Side-chain changes in a minibinder against esterase TesA

The target is the bacterial esterase TesA: MKPFPLALPFAVVLLYSGALRSLYAQAAVPAPARERRILVLGDSLAAGLGVEPQQAFPALLQHKITQAGWPDRVVNAGVSGDTSADGLARIDWLLKQPIDVLILELGGNDGLRGLTASATKTNLQEIIDRVENKYPQAQIVLAGMQMPPNMGQDYLDAFRRIFPELAESNHAALVPFLLEGVGGRPELNQPDRIHPTAEGHKIVADNVWKVLKPLLERR

The starting binder is a three-helix protein of 64 residues: MDKEVREWFRELYKEAREELGDEADALERALDEMIEYAWDNNLSNEVESVIYEIISAFYKEKAR

Structure prediction before any mutation:
């Protein structure tokens, strides 16, 4: 039995015509919105110490982004126990991948360890500098931190000023107090009185979102 | 999950060490491969957290 001659020219014309239509349709379609990468460089709060990763505020920010219909992605680089120096030690490595937004959430462990406020400020400034030097279009969101009152008034004042001073001098967006509505509330913190519960993390995410959302609305 | 990610690091380090010979180069290569894979494949926050803990511990030792 001999095979029927294939209508190869006819099949080629049909494939060619289909490819042509697909090409024209693609040319008329707008390019999809680009995924922006939002790096959270943080400590135990970003890492979600004592809660599930999906309950931590970086994951809650991703949920808010997805609900807004945006293609942007939150990358959670939180590490429990990290100081500003620890974050600085690894920032160049994290910047091997392009980022569009840095959420800088460090300094809490510096304060709890009594590290000098000027050293903390210097490390945070260097992190900002490295991001802006490599990605001049990247935007900085600085998470403002405060220490408990038992650290002495001069230290509390110096520590509290780090964040608004850095935000002003670098033209960075500022979350004025990351733990606003959470700090000092036993029902929103774990037994250590430092780390938020899952419910506390929802409020933390809202505090960040008030600042992050307007930045992301500007494509 | 923690165990699996740390075993993955050890495997990558072993392979890089056999190829490169130098300890520092092999560690950097293994960490580079882990983070690049994690970003490219949108690995869960739990997996990424372990990767970033390994990275932070490594650079803490380097800073000494």
């Amino acid at each position: 039995m001999k095979p029927f001659p294939l209508a190869l020219p006819f099949a080629v014309v049909l494939l060619y015509s289909g490819a042509l239509r697909s090409l024209y349709a693609q040319a008329a379609v707008p390019a999809p919105a680009r995924e922006r990468r939002i790096l959270v460089l943080g400590d135990s709060l970003a890492a979600g110490l004592g809660v599930e990763p999906q309950q931590a505020f970086p994951a809650l920010l991703q949920h808010k982004i997805t609900q807004a219909g945006w293609p942007d992605r939150v990358v959670n680089a939180g590490v429990s126990g990290d100081t500003s120096a620890d974050g600085l030690a690894r920032i160049d490595w994290l910047l091997k991948q392009p980022i569009d937004v840095l959420i800088l959430e460090l300094g809490g462990n510096d304060g709890l360890r009594g590290l000098t406020a000027s050293a903390t400020k210097t490390n945070l400034q260097e992190i900002i500098d490295r991001v802006e030097n490599k990605y001049p279009q990247a935007q900085i969101v600085l998470a403002g931190m405060q220490m408990p009152p038992n650290m002495g008034q001069d230290y509390l004042d110096a520590f509290r000023r780090i964040f608004p001073e850095l935000a002003e001098s670098n033209h960075a967006a500022l979350v004025p107090f990351l733990l606003e509505g959470v700090g000092g509330r036993p029902e929103l913190n774990q037994p250590d009185r430092i780390h938020p519960t899952a419910e506390g993390h929802k409020i933390v995410a809202d505090n960040v979102w008030k600042v992050l959302k307007p930045l992301l609305e500007r494509r | 999950m923690d165990k699996e990610v740390r075993e993955w690091f050890r495997e990558l380090y072993k392979e890089a060490r056999e190829e490169l010979g130098d300890e520092a180069d092999a560690l950097e290569r293994a960490l580079d491969e882990m983070i690049e894979y994690a970003w490219d494949n949108n690995l869960s926050n739990e997996v990424e957290s372990v990767i970033y803990e390994i990275i932070s511990a490594f650079y803490k030792e380097k800073a000494r």

The site of interest on TesA includes a helical stretch carrying Asp86, Arg90, Trp93, Leu94 and Lys96, and strands carrying Arg37, Arg73, Val75 and Asn76. Loops add Ala77, Val79, Asp82, Gln97 and the first few residues of the chain, so the surface mixes hydrophobic side chains with charges of both signs. All structures and effects on binding described here are computed, not measured in a laboratory.

Each design makes one change to the current lead, the best design up to that point, and is compared with it. At the outset this is the starting binder, which cannot be placed on the target with confidence.

The first design makes the change Asp32Pro in binder helix 2, where the aspartate has no reliable contacts. It is predicted to be harmful and is set aside. The binder's placement remains uncertain, so contacts offer no explanation, though proline lacks a backbone amide hydrogen and may disrupt the helix.

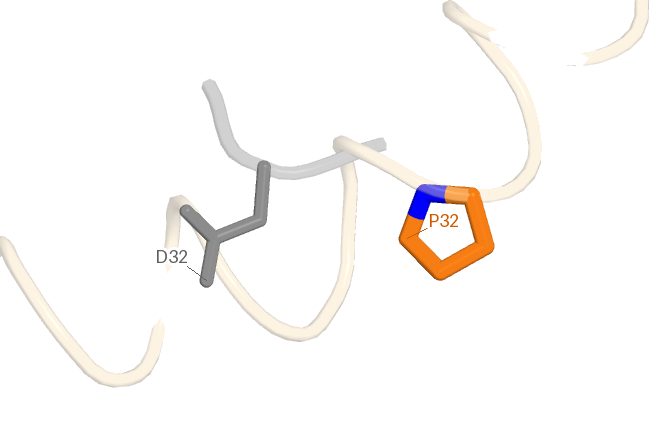
Asp32Pro, with the old binder laid onto the new pose, the old side chain gray and the new one orange; target residues are blue in close-ups, but none is near enough to appear here. Only one of the repeated predictions is pictured each time, with dashes for its possible hydrogen bonds; the text counts only contacts that most of the models share.

Lys60Tyr replaces a lysine in binder helix 3, also without an assignable partner in the starting binder. The prediction is that this is deleterious. No dependable pose emerges, leaving it unclear whether the lost charge or the added ring is responsible.

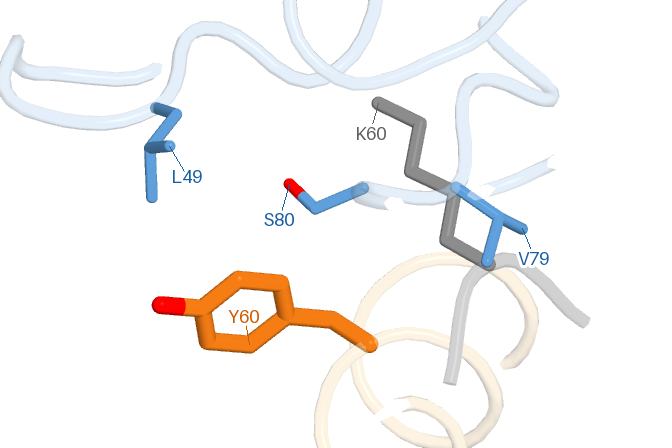
Lys60Tyr with target Leu49, Val79 and Ser80, the old binder laid onto the new pose.

Leu31Gln puts a polar amide in place of a helix 2 leucine whose contacts are undefined. This change is predicted to be harmful. The complex is still unresolved, but one possibility is that glutamine weakens hydrophobic packing, within the binder or against TesA.

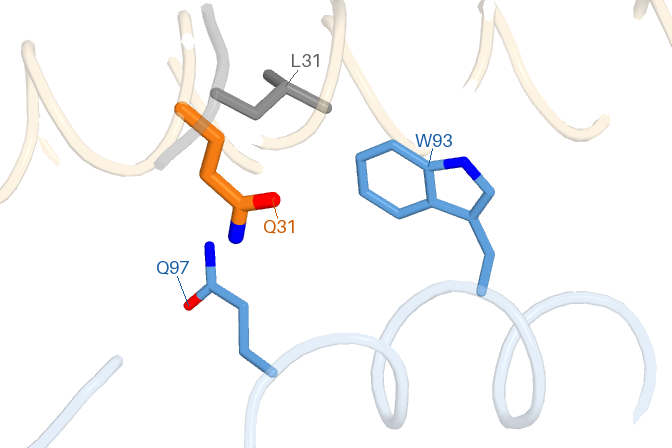
Leu31Gln with target Trp93 and Gln97, the old binder laid onto the new pose.

Glu28Gln removes a negative charge from helix 2, at a glutamate with no established partner so far. It is predicted to be deleterious. The two side chains are nearly the same size, which suggests that the charge matters, although there is no trustworthy pose to show how.

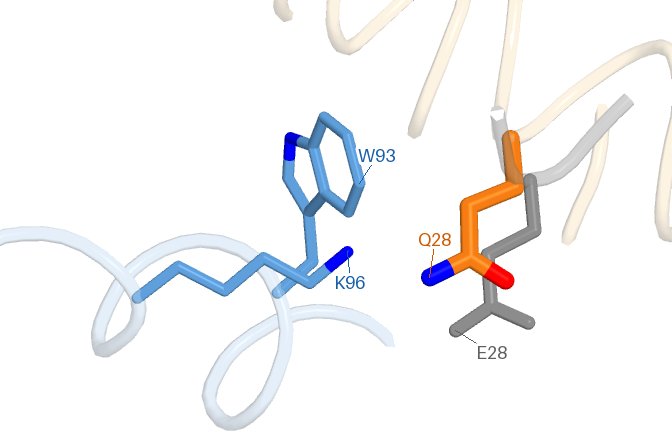
Glu28Gln beside target Trp93 and Lys96.

Glu48Asp shortens an acidic side chain in helix 3, again one whose contacts cannot be assigned. The change is predicted to be harmful, and the starting binder remains the current lead. With the placement still in doubt, contacts do not explain this; aspartate's lower preference for helices may contribute.

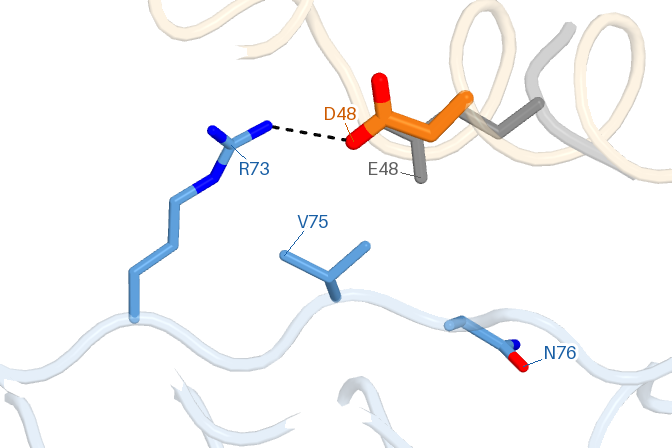
Glu48Asp beside target Arg73, Val75 and Asn76.

Ile35Tyr introduces an aromatic ring in helix 2, replacing an isoleucine with no defined contacts. It is predicted to be beneficial, and this design becomes the current lead. The binder now adopts a credible pose, in which Tyr35 lies against target Trp93, Leu94 and Gln97 and forms a hydrogen bond to the backbone of Leu94. Tyrosine probably suits this spot because it offers both a broad face for the hydrophobic side chains and a hydroxyl for the main chain, which isoleucine cannot do.

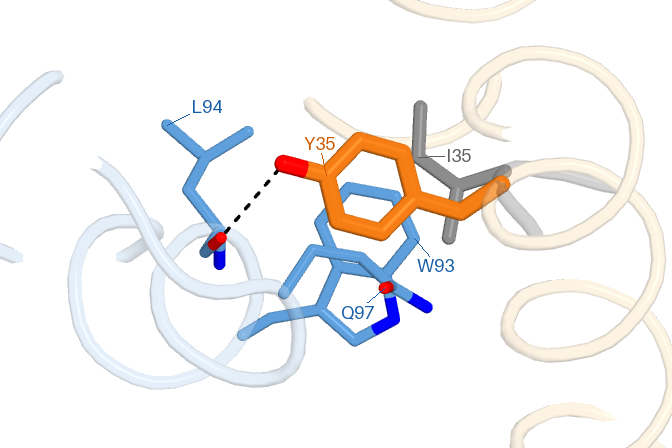
Ile35Tyr with target Trp93, Leu94 and Gln97.

Lys60Ser alters a lysine that, in the current lead, forms a salt bridge with target Asp82 and rests against Asp86. The change is predicted to be strongly deleterious. With serine, the binder no longer has a well-defined position. The likely reason is that these two acidic residues favor a long, positively charged partner. That would also fit the earlier result with uncharged tyrosine.

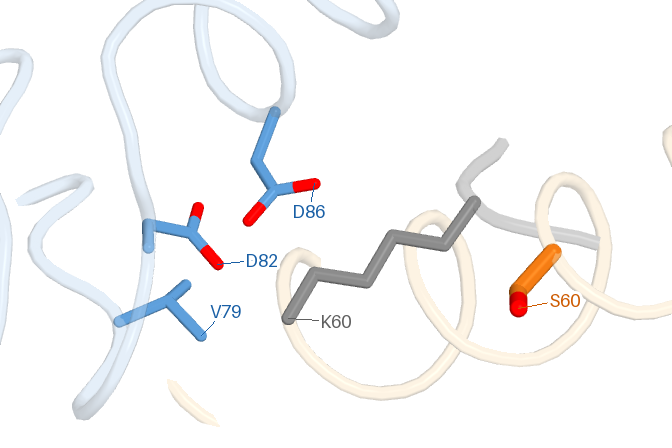
Lys60Ser with target Val79, Asp82 and Asp86, the variant laid onto the earlier design's pose.

Trp8Phe changes a helix 1 tryptophan that touches target Phe4 and forms a hydrogen bond to the backbone of target Lys2. The smaller ring is predicted to be harmful, so tryptophan stays. Confidence in the pose is lost here too. Phenylalanine has less surface and no ring NH to donate a hydrogen bond, and either difference could loosen the modelled hold on the target's N-terminal segment.

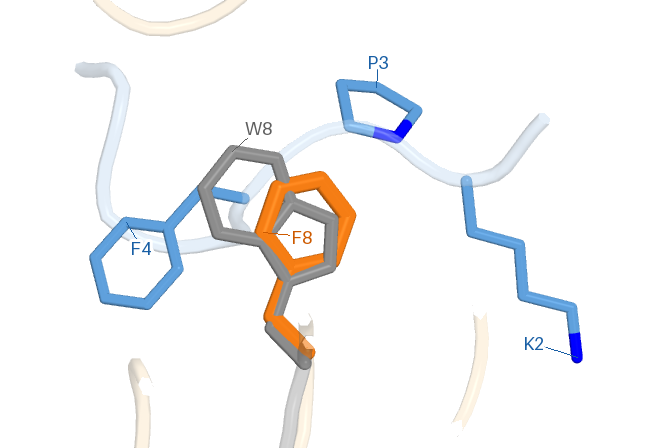
Trp8Phe with target Lys2, Pro3 and Phe4, the variant laid onto the earlier design's pose.

Tyr52Phe removes the hydroxyl from a helix 3 ring that sits against target Val75, Asn76, Ala77 and Leu94. This is predicted to be helpful, and the current lead becomes Ile35Tyr + Tyr52Phe. Phenylalanine keeps those neighbors and also reaches target Trp93 as the binder shifts. Binder Asn42 gains a hydrogen bond to target Arg73, while binder Glu48 loses its salt bridge to that arginine and the backbone of binder Trp39 loses its hydrogen bond to target Arg37. A plain ring probably fits this largely nonpolar patch better because no hydroxyl has to be taken out of water, though the rearrangement may also contribute.

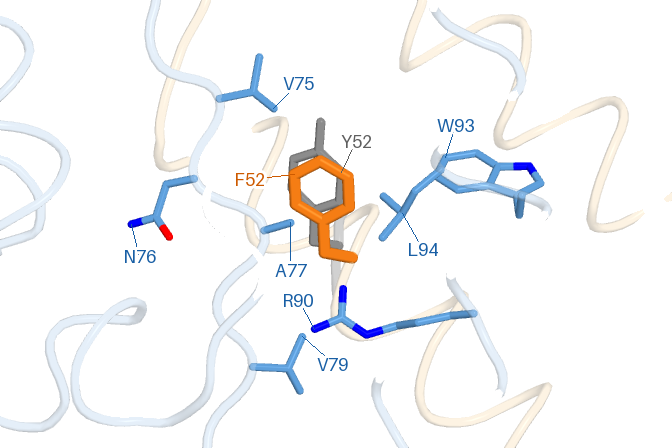
Tyr52Phe among target Val75, Asn76, Ala77, Val79, Arg90, Trp93 and Leu94.

Phe52Arg puts a charge at the same position, where the ring spans target Val75 to Ala77, Trp93 and Leu94. It is predicted to be very harmful, and phenylalanine is retained. The variant cannot be placed reliably. Burying a charge among these residues, near target Arg90, is presumably costly. Across phenylalanine, tyrosine and arginine, the predictions worsen as the side chain grows more polar.

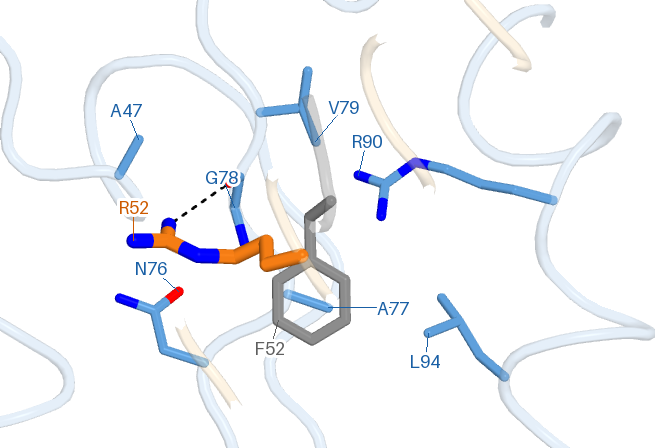
Phe52Arg with nearby target residues, including Asn76, Ala77, Val79, Arg90 and Leu94.

Asp32Arg reverses the charge of a helix 2 residue that now has a hydrogen bond to target Trp93 and a salt bridge to Lys96. The reversal is predicted to be neutral and is not carried forward. Arginine lies against target Lys96, bringing like charges together. Binder Glu28 and Tyr59 pick up hydrogen bonds to target Trp93, and binder Val5 meets target Phe4, while the bonds from binder Asn42 to target Arg73 and binder Ser56 to target Asp82 disappear. These gains and losses may roughly cancel. The tolerance also suggests that the earlier penalty at this position came from proline itself.

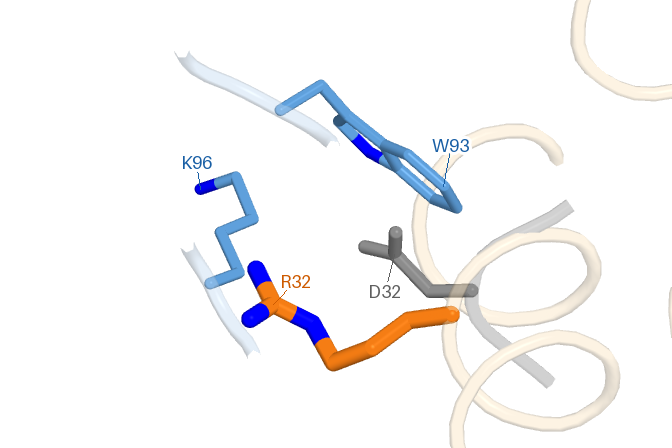
Asp32Arg beside target Trp93 and Lys96.

Ile55Gly removes a helix 3 side chain that presses against target Trp93. The change is predicted to be highly beneficial, and it joins the two already in the current lead. Glycine only grazes Trp93, and the binder settles into a shifted pose. The backbone hydrogen bond of binder Trp39 moves from target Arg73 to Arg37, and binder Asn42 gains a hydrogen bond to Arg37 and packing against Arg73. Glycine usually destabilizes a helix, so the gain suggests that isoleucine crowds Trp93 and keeps the rest of the interface from seating well. A side chain can touch the target and still be in the way.

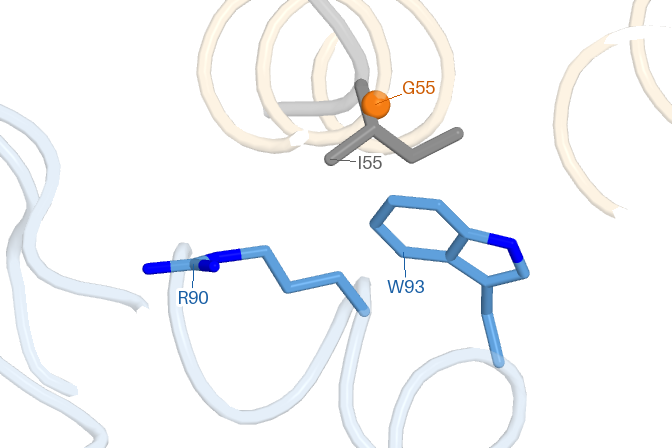
Ile55Gly beside target Arg90 and Trp93.

Met1Tyr replaces the binder's first residue, which lies ahead of helix 1 and contacts target Phe4. It is predicted to be harmless, but brings no advantage and is not kept. Tyrosine makes no persistent contact with TesA, suggesting that the methionine contact at this probably flexible end adds little.

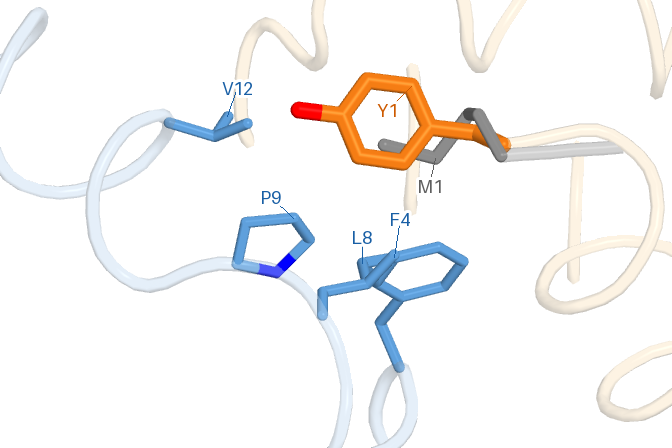
Met1Tyr with target Phe4, Leu8, Pro9 and Val12.

Glu48Phe exchanges a helix 3 glutamate, once again paired with target Arg73 in the current lead, for an aromatic ring. The predicted effect is neutral, and glutamate stays. Phenylalanine rests on target Val75, binder Glu36 meets target Gln97, and binder Asn45 forms hydrogen bonds to the backbone of target Val74 and Asn76. In return, the salt bridge goes, binder Asp32 loses its hydrogen bond to target Trp93, and binder Trp39 loses both its backbone bond to target Arg37 and its contact with Ile99. This looks like an even trade. Since the charge is dispensable here, the earlier aspartate result may reflect length or helix preference, although it comes from a different background.

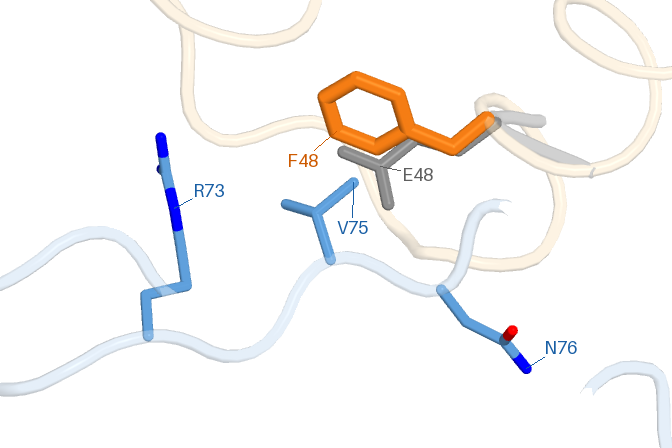
Glu48Phe beside target Arg73, Val75 and Asn76.

Glu4Asp shortens a helix 1 glutamate that has no consistent contact with the target. This change is predicted to be harmless, leaving the current lead as it is. Aspartate finds no lasting partner either, probably because the position lies outside the working interface.

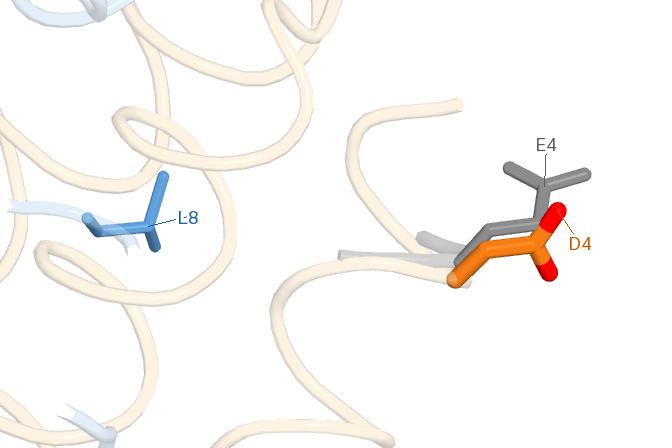
Glu4Asp with target Leu8.

Glu4Leu replaces the same unengaged glutamate with a hydrophobic residue. It is predicted to be neutral and is not adopted. The pose shifts, yet leucine makes no stable contact with TesA. Together with the aspartate result, this suggests that neither charge nor length matters much here.

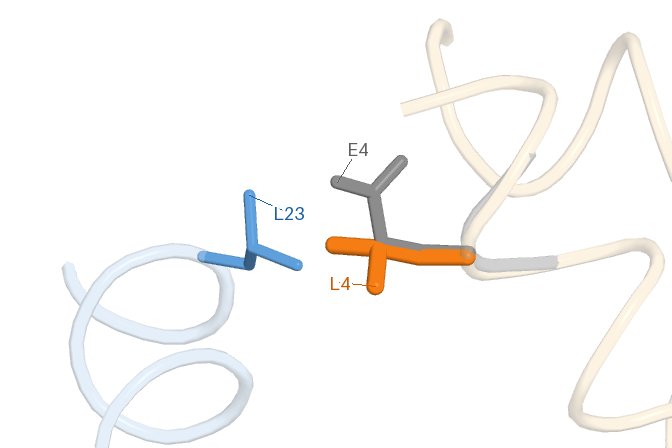
Glu4Leu with target Leu23, the old binder laid onto the new pose.

The best design overall is Ile35Tyr + Tyr52Phe + Ile55Gly. It has a confidently modelled interface, and its changes together are predicted to be strongly beneficial relative to the start.

Its sequence is: MDKEVREWFRELYKEAREELGDEADALERALDEMYEYAWDNNLSNEVESVIFEIGSAFYKEKAR

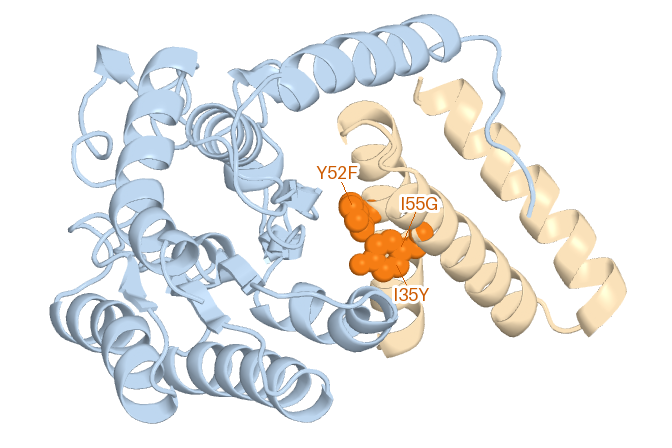
The whole final complex, with TesA pale blue, the binder pale orange and the positions of Ile35Tyr, Tyr52Phe and Ile55Gly marked by orange spheres.

The predictions favor a binder built around target Trp93 and Leu94. At binder position 35 they favor tyrosine, which can both cover these residues and bond to the target backbone. At position 52 they favor a nonpolar ring that reaches from the same pair to target Val75 through Ala77. At position 55 they favor leaving room, although glycine is the only replacement tested. Binder Leu31, Ile51 and Tyr59 complete the modelled packing around Trp93.

Around this center, the predictions favor lysine at binder position 60, facing target Asp82 and Asp86, and tryptophan at position 8, facing target Lys2 and Phe4. Binder Glu28, which pairs with target Lys96 in the final model, also appears worth keeping. Binder Trp39 and Asn42 engage the target strands around Arg37 and Arg73, but no design tests them directly. Binder positions 1, 4, 32 and 48 accept some quite different side chains with no predicted gain or loss.

On the binder, the predictions argue against a charge or hydroxyl at position 52, the bulk of isoleucine at 55, and giving up Lys60 or Trp8. On the weaker evidence of designs with uncertain poses, they also disfavor glutamine at 28 or 31, proline at 32 and aspartate at 48.